Side-chain chemistry of a minibinder for a bacterial laminin G domain-containing protein

The site on this bacterial laminin G domain-containing protein posed a mixed chemical problem. It offered a strand whose backbone could accept and donate hydrogen bonds, helices bearing aromatic and aliphatic side chains, and scattered positive charges. A single small fold had to meet these different surfaces at once.

Target sequence: MVEDNSGKKVIAVDGRSWLRGQPSGSLAEKARSIYGARNEEFIDNVKAWAYFPYAVAKDVDDFHDGEIGVWFKIVAGQLDECAGILFNLKPNGDYLTVRFNGMEDNVVLWTFNKGVRKFVKRGSENVPLQKNTWHNLQISVHGTSLQAALDGKHLLDYTLGEPVSGKIGLWSKTDSVIYFNDFTVSR

Starting 64-residue binder: GFSFYLVYATGVDLEEKDGKVYAKAKIYVYDADNVDKPVKVYDVTIIYDLNGNYLAIEVEELEL

Folding the sequences together gives this model.
């Protein structure tokens, strides 16, 4: 917990400490010697499981249907400025995330399965947001129907291949510093 | 309100041995209310073949 500039206590996901975990030049050389031209694909797979910090809600063991919302503030980030809702978190570490990227100004749904991140769906338009201000991200899940909204603007509809289940939480990326507040779940 | 665990990975490195590639990292879990000390630490290894295909994952919880 940290205090924001209004003195309210918020949850911070501060990725700056993860900069020590960045792939070294030695890692890149090792990957190139083993995989040749495919070394970049391999490095991307390693990044997909190693550089996405997340938070898991302690008190929700299994979310199937309903609404998940959170307020977020982009405080810092040189490589990335990402804030997301994580859901469908399985015991093996597989999950879904709907995230906003403050450098790309988009909302995107991603899957993460067995250490591989795959693009699923981009929101219908880009929405630039002011940094260091509070914004709302919300998802709605009913059966296989997923919807997402940013600051009340409906941006994403997607039909999942199966219903969701599992843990939920918050998501970020690399060196992003994101404050989160008012995480809500309703069913 | 909700309470959270924070999950972070650090120290990613590679080792090639006996036709396999071992991608190793430490994963730290913190209570979001006390980020000065982790509540769990894991050694995680994801094993790939020489074509980059996922083969297996090994997880060892370390004593704090």
């Amino acid at each position: 917990m940290v205090e924001d500039n209004s003195g309210k206590k918020v949850i911070a996901v501060d990725g700056r400490s993860w900069l020590r975990g960045q792939p070294s030049g030695s890692l890149a050389e090792k990957a190139r010697s083993i995989y040749g031209a495919r070394n970049e694909e391999f490095i991307d797979n390693v990044k997909a499981w190693a550089y996405f910090p997340y938070a898991v809600a302690k008190d929700v063991d299994d979310f199937h249907d309903g609404e998940i919302g959170v307020w977020f503030k982009i405080v810092a980030g040189q490589l990335d400025e990402c804030a997301g809702i994580l859901f469908n978190l399985k015991p093996n570490g597989d999950y879904l995330t709907v995230r906003f990227n403050g450098m790309e100004d988009n909302v995107v749904l991603w899957t993460f399965n067995k250490g591989v991140r795959k693009f699923v769906k981009r929101g219908s338009e880009n929405v630039p947001l002011q940094k260091n201000t509070w914004h709302n991200l919300q998802i709605s899940v009913h059966g296989t129907s997923l919807q997402a909204a940013l600051d009340g603007k409906h941006l994403l509809d997607y039909t999942l291949g199966e219903p969701v289940s599992g843990k939920i939480g918050l998501w970020s990326k690399t060196d992003s510093v994101i404050y989160f507040n008012d995480f809500t779940v309703s069913r | 309100g909700f309470s959270f665990y924070l999950v972070y990975a650090t120290g990613v490195d590679l080792e090639e041995k006996d036709g396999k590639v071992y991608a190793k990292a430490k994963i730290y879990v913190y209570d979001a209310d006390n980020v000065d000390k982790p509540v769990k630490v894991y050694d995680v290894t994801i094993i790939y073949d020489l074509n980059g295909n996922y083969l297996a994952i090994e997880v060892e919880e370390l004593e704090l």

All structures and binding outcomes here are predictions, with no experimental measurements behind them. In the starting model, the binder's first strand paired with the target backbone at Y54 and V56, while other binder strands faced the target's helices. Each variant was compared with the parent sequence, meaning the best design up to that point.

1. The binder substitution I27Y increased predicted affinity. Isoleucine, in the third strand, had made no consistent contact with the target. Tyrosine lay against target W49 and hydrogen-bonded to its backbone, while binder V12 gained contacts with target L27 and W49. The longer, hydroxyl-tipped side chain probably bridged a gap that isoleucine could not. I27Y was carried forward.

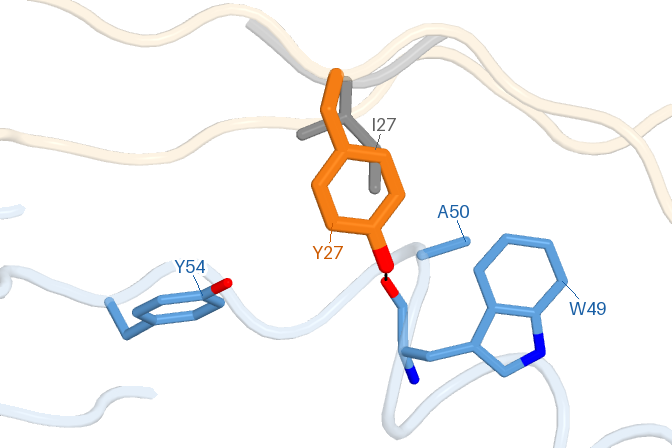
Binder I27Y, with the old side chain in gray, the new one in orange, and target W49, A50 and Y54 in blue. These views use one predicted model apiece and draw its polar contacts as dashes; the text counts only contacts that most of the models share.

2. G52W, in a binder loop, left computed binding about the same. Glycine had only grazed target Y35, whereas tryptophan spread over target Y35, R38, E41, F42 and N45. However, binder V12, V44 and Y48 lost interactions with target W49, which may have offset the added surface. The parent sequence stayed as it was.

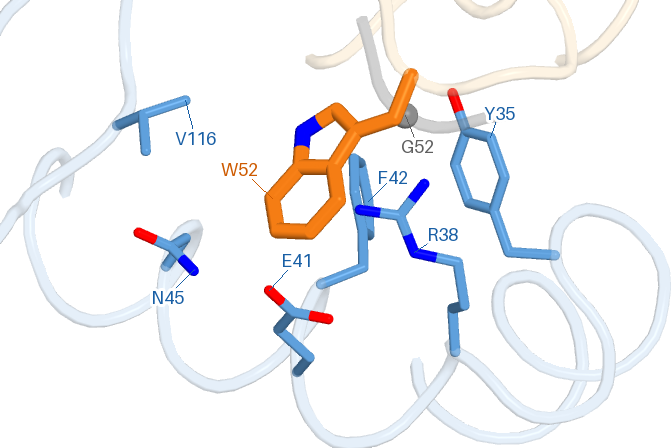
Binder G52W beside target Y35, R38, E41, F42 and N45.

3. Together, F2Y and I57R were favored by the calculation. The ring at binder loop position 2 stayed against target V60, F183 and V185 but lost T184. In the fifth strand, isoleucine had hardly reached target N92, while arginine rested against it and hydrogen-bonded to its backbone. That bond is a plausible source of the gain, although neither substitution was tested alone. Both entered the parent sequence.

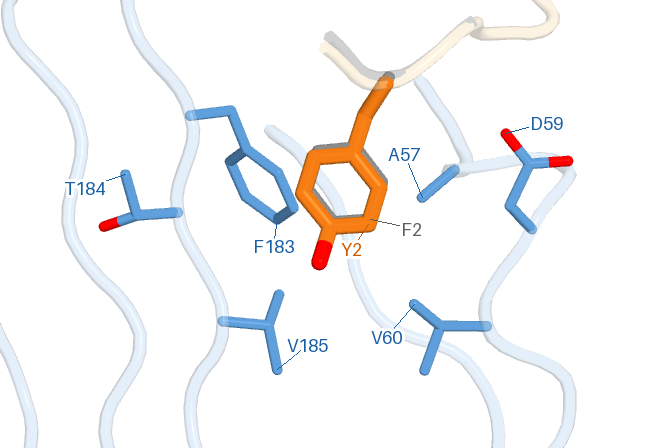
Binder F2Y with target V60, F183, T184 and V185.

4. A variant combining Y2I, Y8G, Y54A and R57L ranked far lower. Binder I2 touched target A57 and F183 but gave up V60 and V185. Glycine at first-strand position 8 removed the ring that had met target W18 and P53. Binder A54 lost target K114, and L57 could not form arginine's hydrogen bond to target N92. Removing three aromatic rings probably cost considerable nonpolar contact, but the individual effects could not be separated.

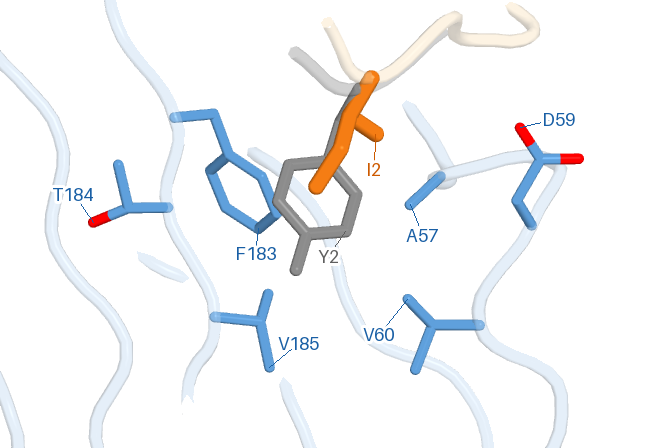
Binder Y2I near target A57, V60, F183 and V185.

5. With Y5W, A9S, T10S and I46M, computed binding went up. In the binder's first strand, W5 preserved the backbone pairing with target V56 and the contact with K58, while S9 added a hydrogen bond to the backbone of target A50. Binder S10 merely brushed target L19. In the fourth strand, flexible M46 kept target W49 and also reached F112. The extra bond and longer reach may both have helped, and all four substitutions were retained.

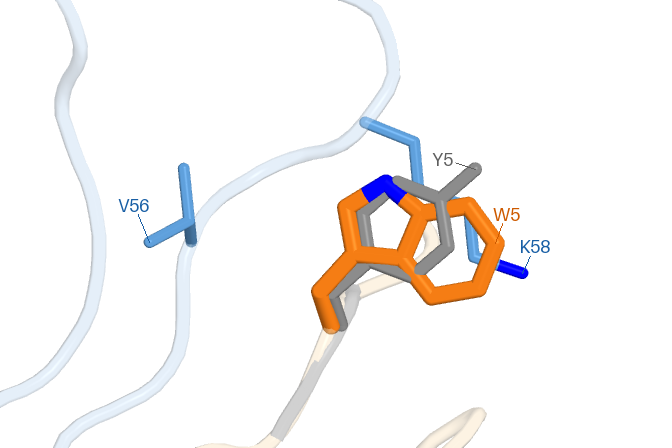
Binder Y5W alongside target V56 and K58.

6. The calculation strongly disfavored the set S3R, L14A, Y48V and Y54S. Binder L14, in the second strand, had nestled among target L27, K30, A31 and F42. In a shifted pose, alanine instead made backbone hydrogen bonds with target Q22 and S24. Binder V48 lost tyrosine's hold on target F42 and W49, and S54 left target K114 and G115. A new salt bridge from binder R3 to target D59 apparently could not compensate.

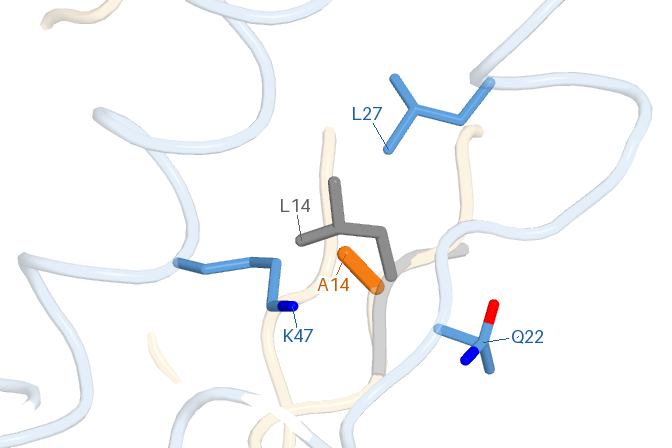
Binder L14A with target Q22, L27 and K47, the old binder overlaid on the new pose.

7. Predicted affinity decreased sharply with L6F and Y48H. Binder F6 exchanged target V13 for I11 and A55, while nearby binder Y8 lost target D14 and W18. In the fourth strand, H48 still touched target F42 but lacked the hydrogen bond to W49. The bulkier F6 may have disturbed the first strand, or the smaller, more polar histidine may have fitted poorly.

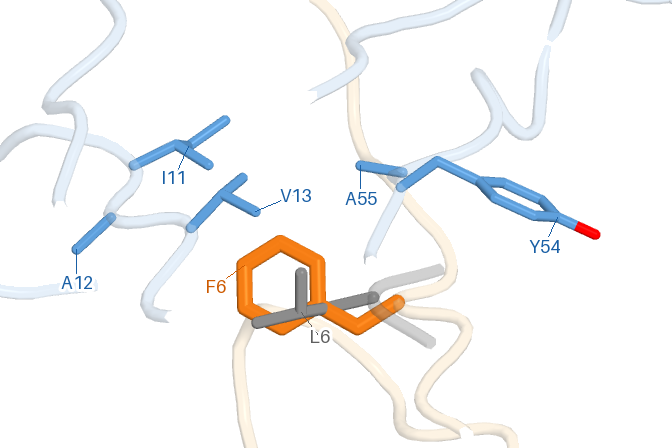
Binder L6F with target I11, V13 and A55.

8. S9F, V12M, D49V and N51L were jointly predicted to be very harmful. Binder F9 reached target W18 and Y51 but forfeited serine's bond to target A50. Binder V12 had sat among target L27, V46, W49 and Y51, whereas methionine lay against K47 and A50 as the pose moved. Binder loop positions 49 and 51 also lost their backbone hydrogen bonds to target Y35 and R38. The larger residues at 9 and 12 may not have fitted the original arrangement.

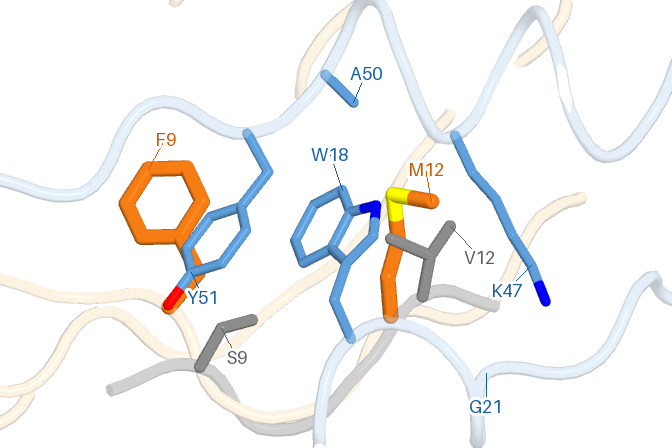
Binder V12M and S9F with target W18, K47, A50 and Y51, the old binder overlaid on the new pose.

9. Computed binding went down steeply for W5Y, Y8F, G11I and M46V. Binder Y5 kept tryptophan's contacts. F8 still met target W18 and P53 but, lacking a hydroxyl, lost the bond to the backbone of target D14. Binder V46 no longer reached target F112. Binder I11 gained a hydrophobic patch that included target L27 and V46, just as binder V12 lost those two residues, suggesting that the neighbors competed for space.

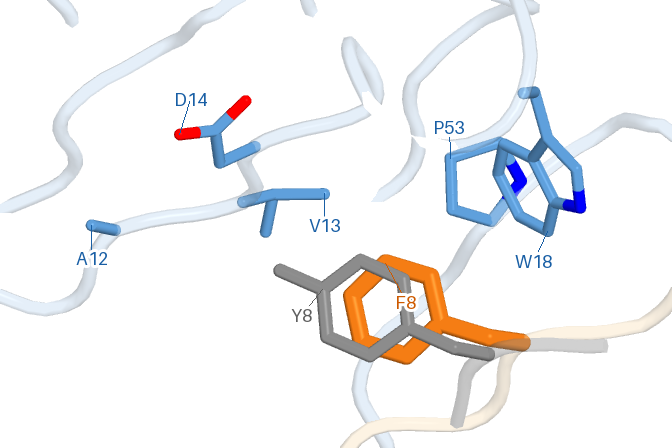
Binder Y8F beside target D14, W18 and P53.

10. The variant carrying Y2F, W5Y, R57S and E58Y ranked lower. Binder positions 2 and 5 kept their contacts, and position 58 still had no lasting partner. Serine at 57 lost arginine's hydrogen bond, which in this parent sequence went to the backbone of target P91. This was consistent with a need for reach there, although binder L6 and A32 also changed contacts.

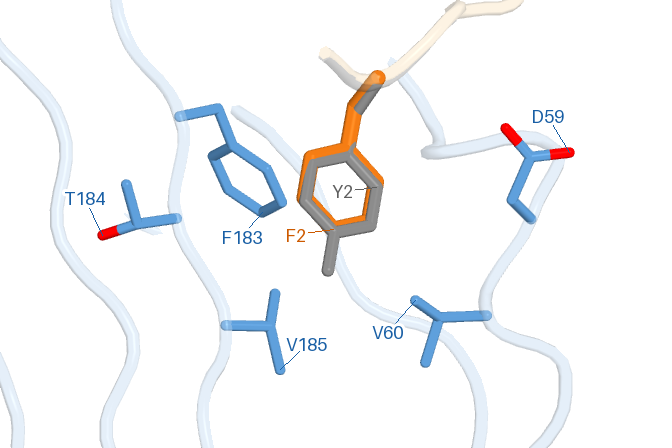
Binder Y2F with target V60, F183, T184 and V185.

11. Combining S9D, L14V, E16D and Y28F decreased predicted affinity. Binder V14 retained target L27 and F42 but lost K30 and A31, and binder F28 lost target W18. Binder D9 hydrogen-bonded to the target backbone at Y51 instead of A50, while D16 touched target I34 more fully. Poorer filling of the helical surface by the shorter valine was one possible cause.

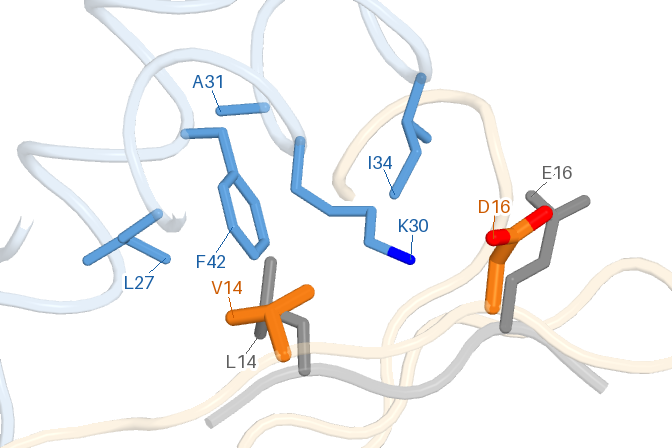
Binder L14V and E16D with target L27, K30, A31, I34 and F42.

12. On its own, Y48A was strongly disfavored by the calculation. Tyrosine had leaned on target F42 and hydrogen-bonded to W49, and alanine did neither. Binder Y8 and V12 also lost contacts, suggesting that the ring helped seat the wider interface. Since variant 2 had lost the same hydrogen bond without a net penalty, the ring's bulk may have mattered more than its hydroxyl.

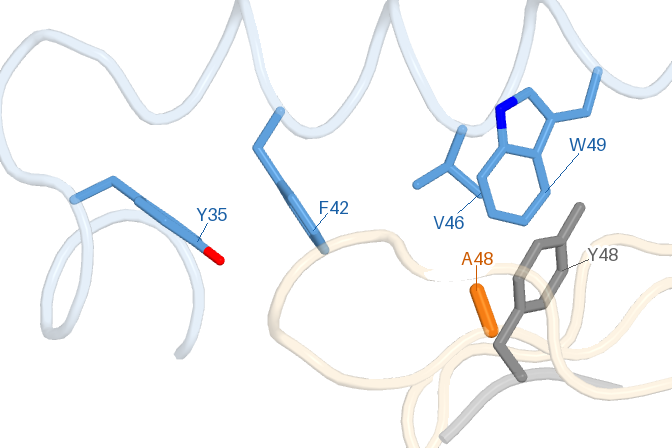
Binder Y48A among target Y35, F42, V46 and W49.

13. Y54F was predicted to be harmless, ranking about level with the parent sequence. Either ring in this binder loop rested against target K114 and G115, so the hydroxyl appeared dispensable. The substitution was not adopted.

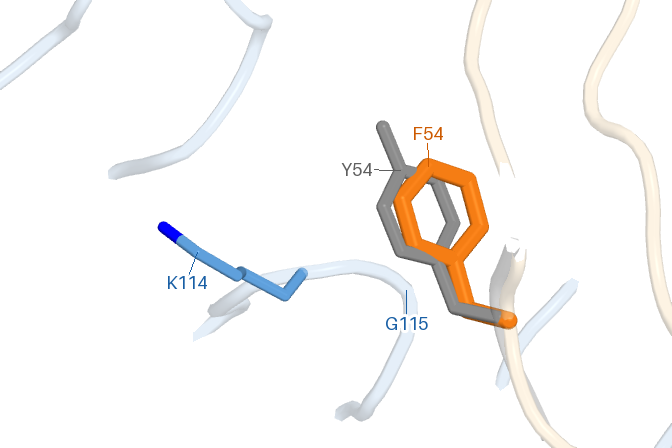
Binder Y54F next to target K114 and G115.

14. Predicted affinity was essentially unchanged by N51E. This binder loop residue bonded to target R38 through its backbone, which glutamate did as well. The added negative charge formed no salt bridge with that arginine, and the parent sequence kept N51.

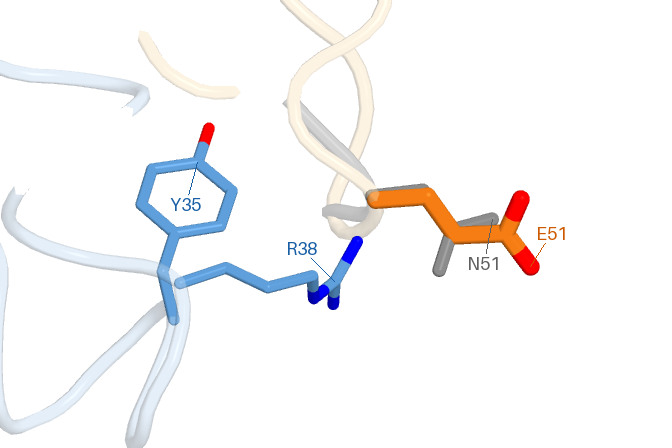
Binder N51E near target Y35 and R38.

15. The pair V12N and Y54N ranked much lower. Binder V12 had fitted against target L27, V46, W49 and Y51, but asparagine only skimmed that patch and lost the backbone hydrogen bond to Y51. Binder N54 kept just a faint contact with target K114. Burying an amide without polar partners is costly, which may explain the retreat at 12, though losing the ring at 54 could also have contributed.

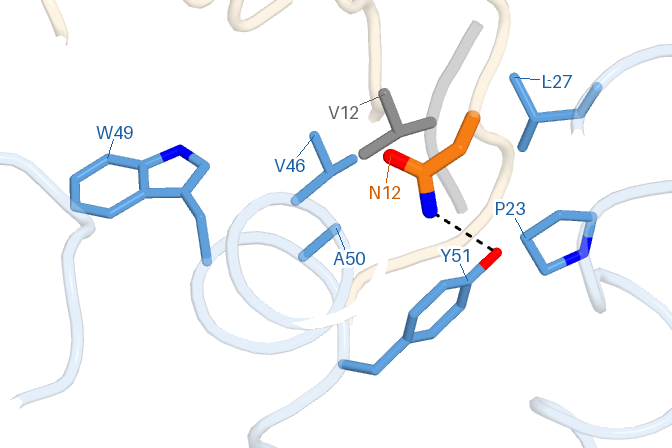
Binder V12N with target L27, V46, W49 and Y51.

16. F4S made computed binding go down. This first-strand phenylalanine had filled a nonpolar site formed by target I11, A55, V56, A57, L170 and F183. Serine made only glancing contacts and missed L170 and F183 altogether, probably because it was too small and polar for the space.

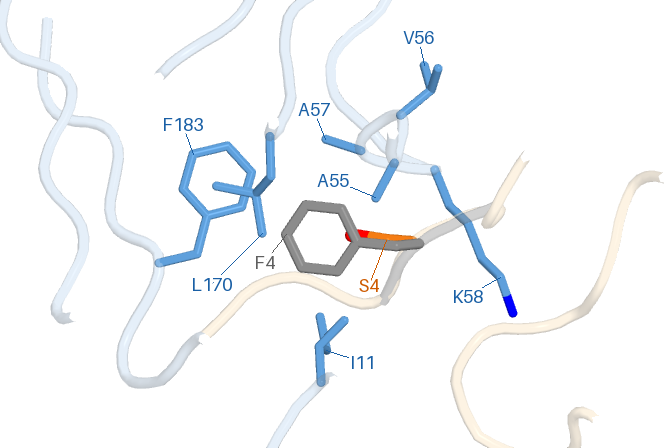
Binder F4S among target I11, A55, V56, A57, L170 and F183.

The best design overall was variant 5, which carried F2Y, Y5W, A9S, T10S, I27Y, I46M and I57R. It ranked far higher than the starting binder, and its interface was predicted with confidence.

Final sequence: GYSFWLVYSSGVDLEEKDGKVYAKAKYYVYDADNVDKPVKVYDVTMIYDLNGNYLAREVEELEL

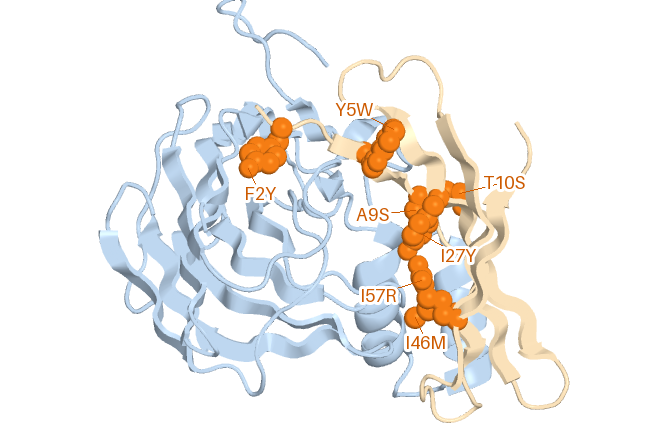
The final complex, with the target in pale blue, the binder in pale orange, and side chains that differ from the start as orange spheres.

The predictions favored a binder whose residues 3, 5 and 7 paired with the target backbone at K58, V56 and Y54, supported by well-fitted nonpolar side chains. Single substitutions gave the clearest evidence for three binder aromatics: F4 in the site around target L170 and F183, Y27 against target W49, and Y48 against target F42 and W49.

Grouped substitutions suggested, less directly, that the binder needed a compact hydrophobe at 12, leucine at 14, and aromatic rings at 2, 8 and 54. Binder S9, M46 and R57 arrived in favored combinations, reaching the target's A50 backbone, F112 and P91–N92 loop, respectively. Binder position 51 tolerated glutamate, and extra bulk at 52 brought no net gain. The calculation disfavored variants that shrank the hydrophobic anchors, made them polar, or crowded binder positions 9, 11 and 12, even when new contacts appeared elsewhere.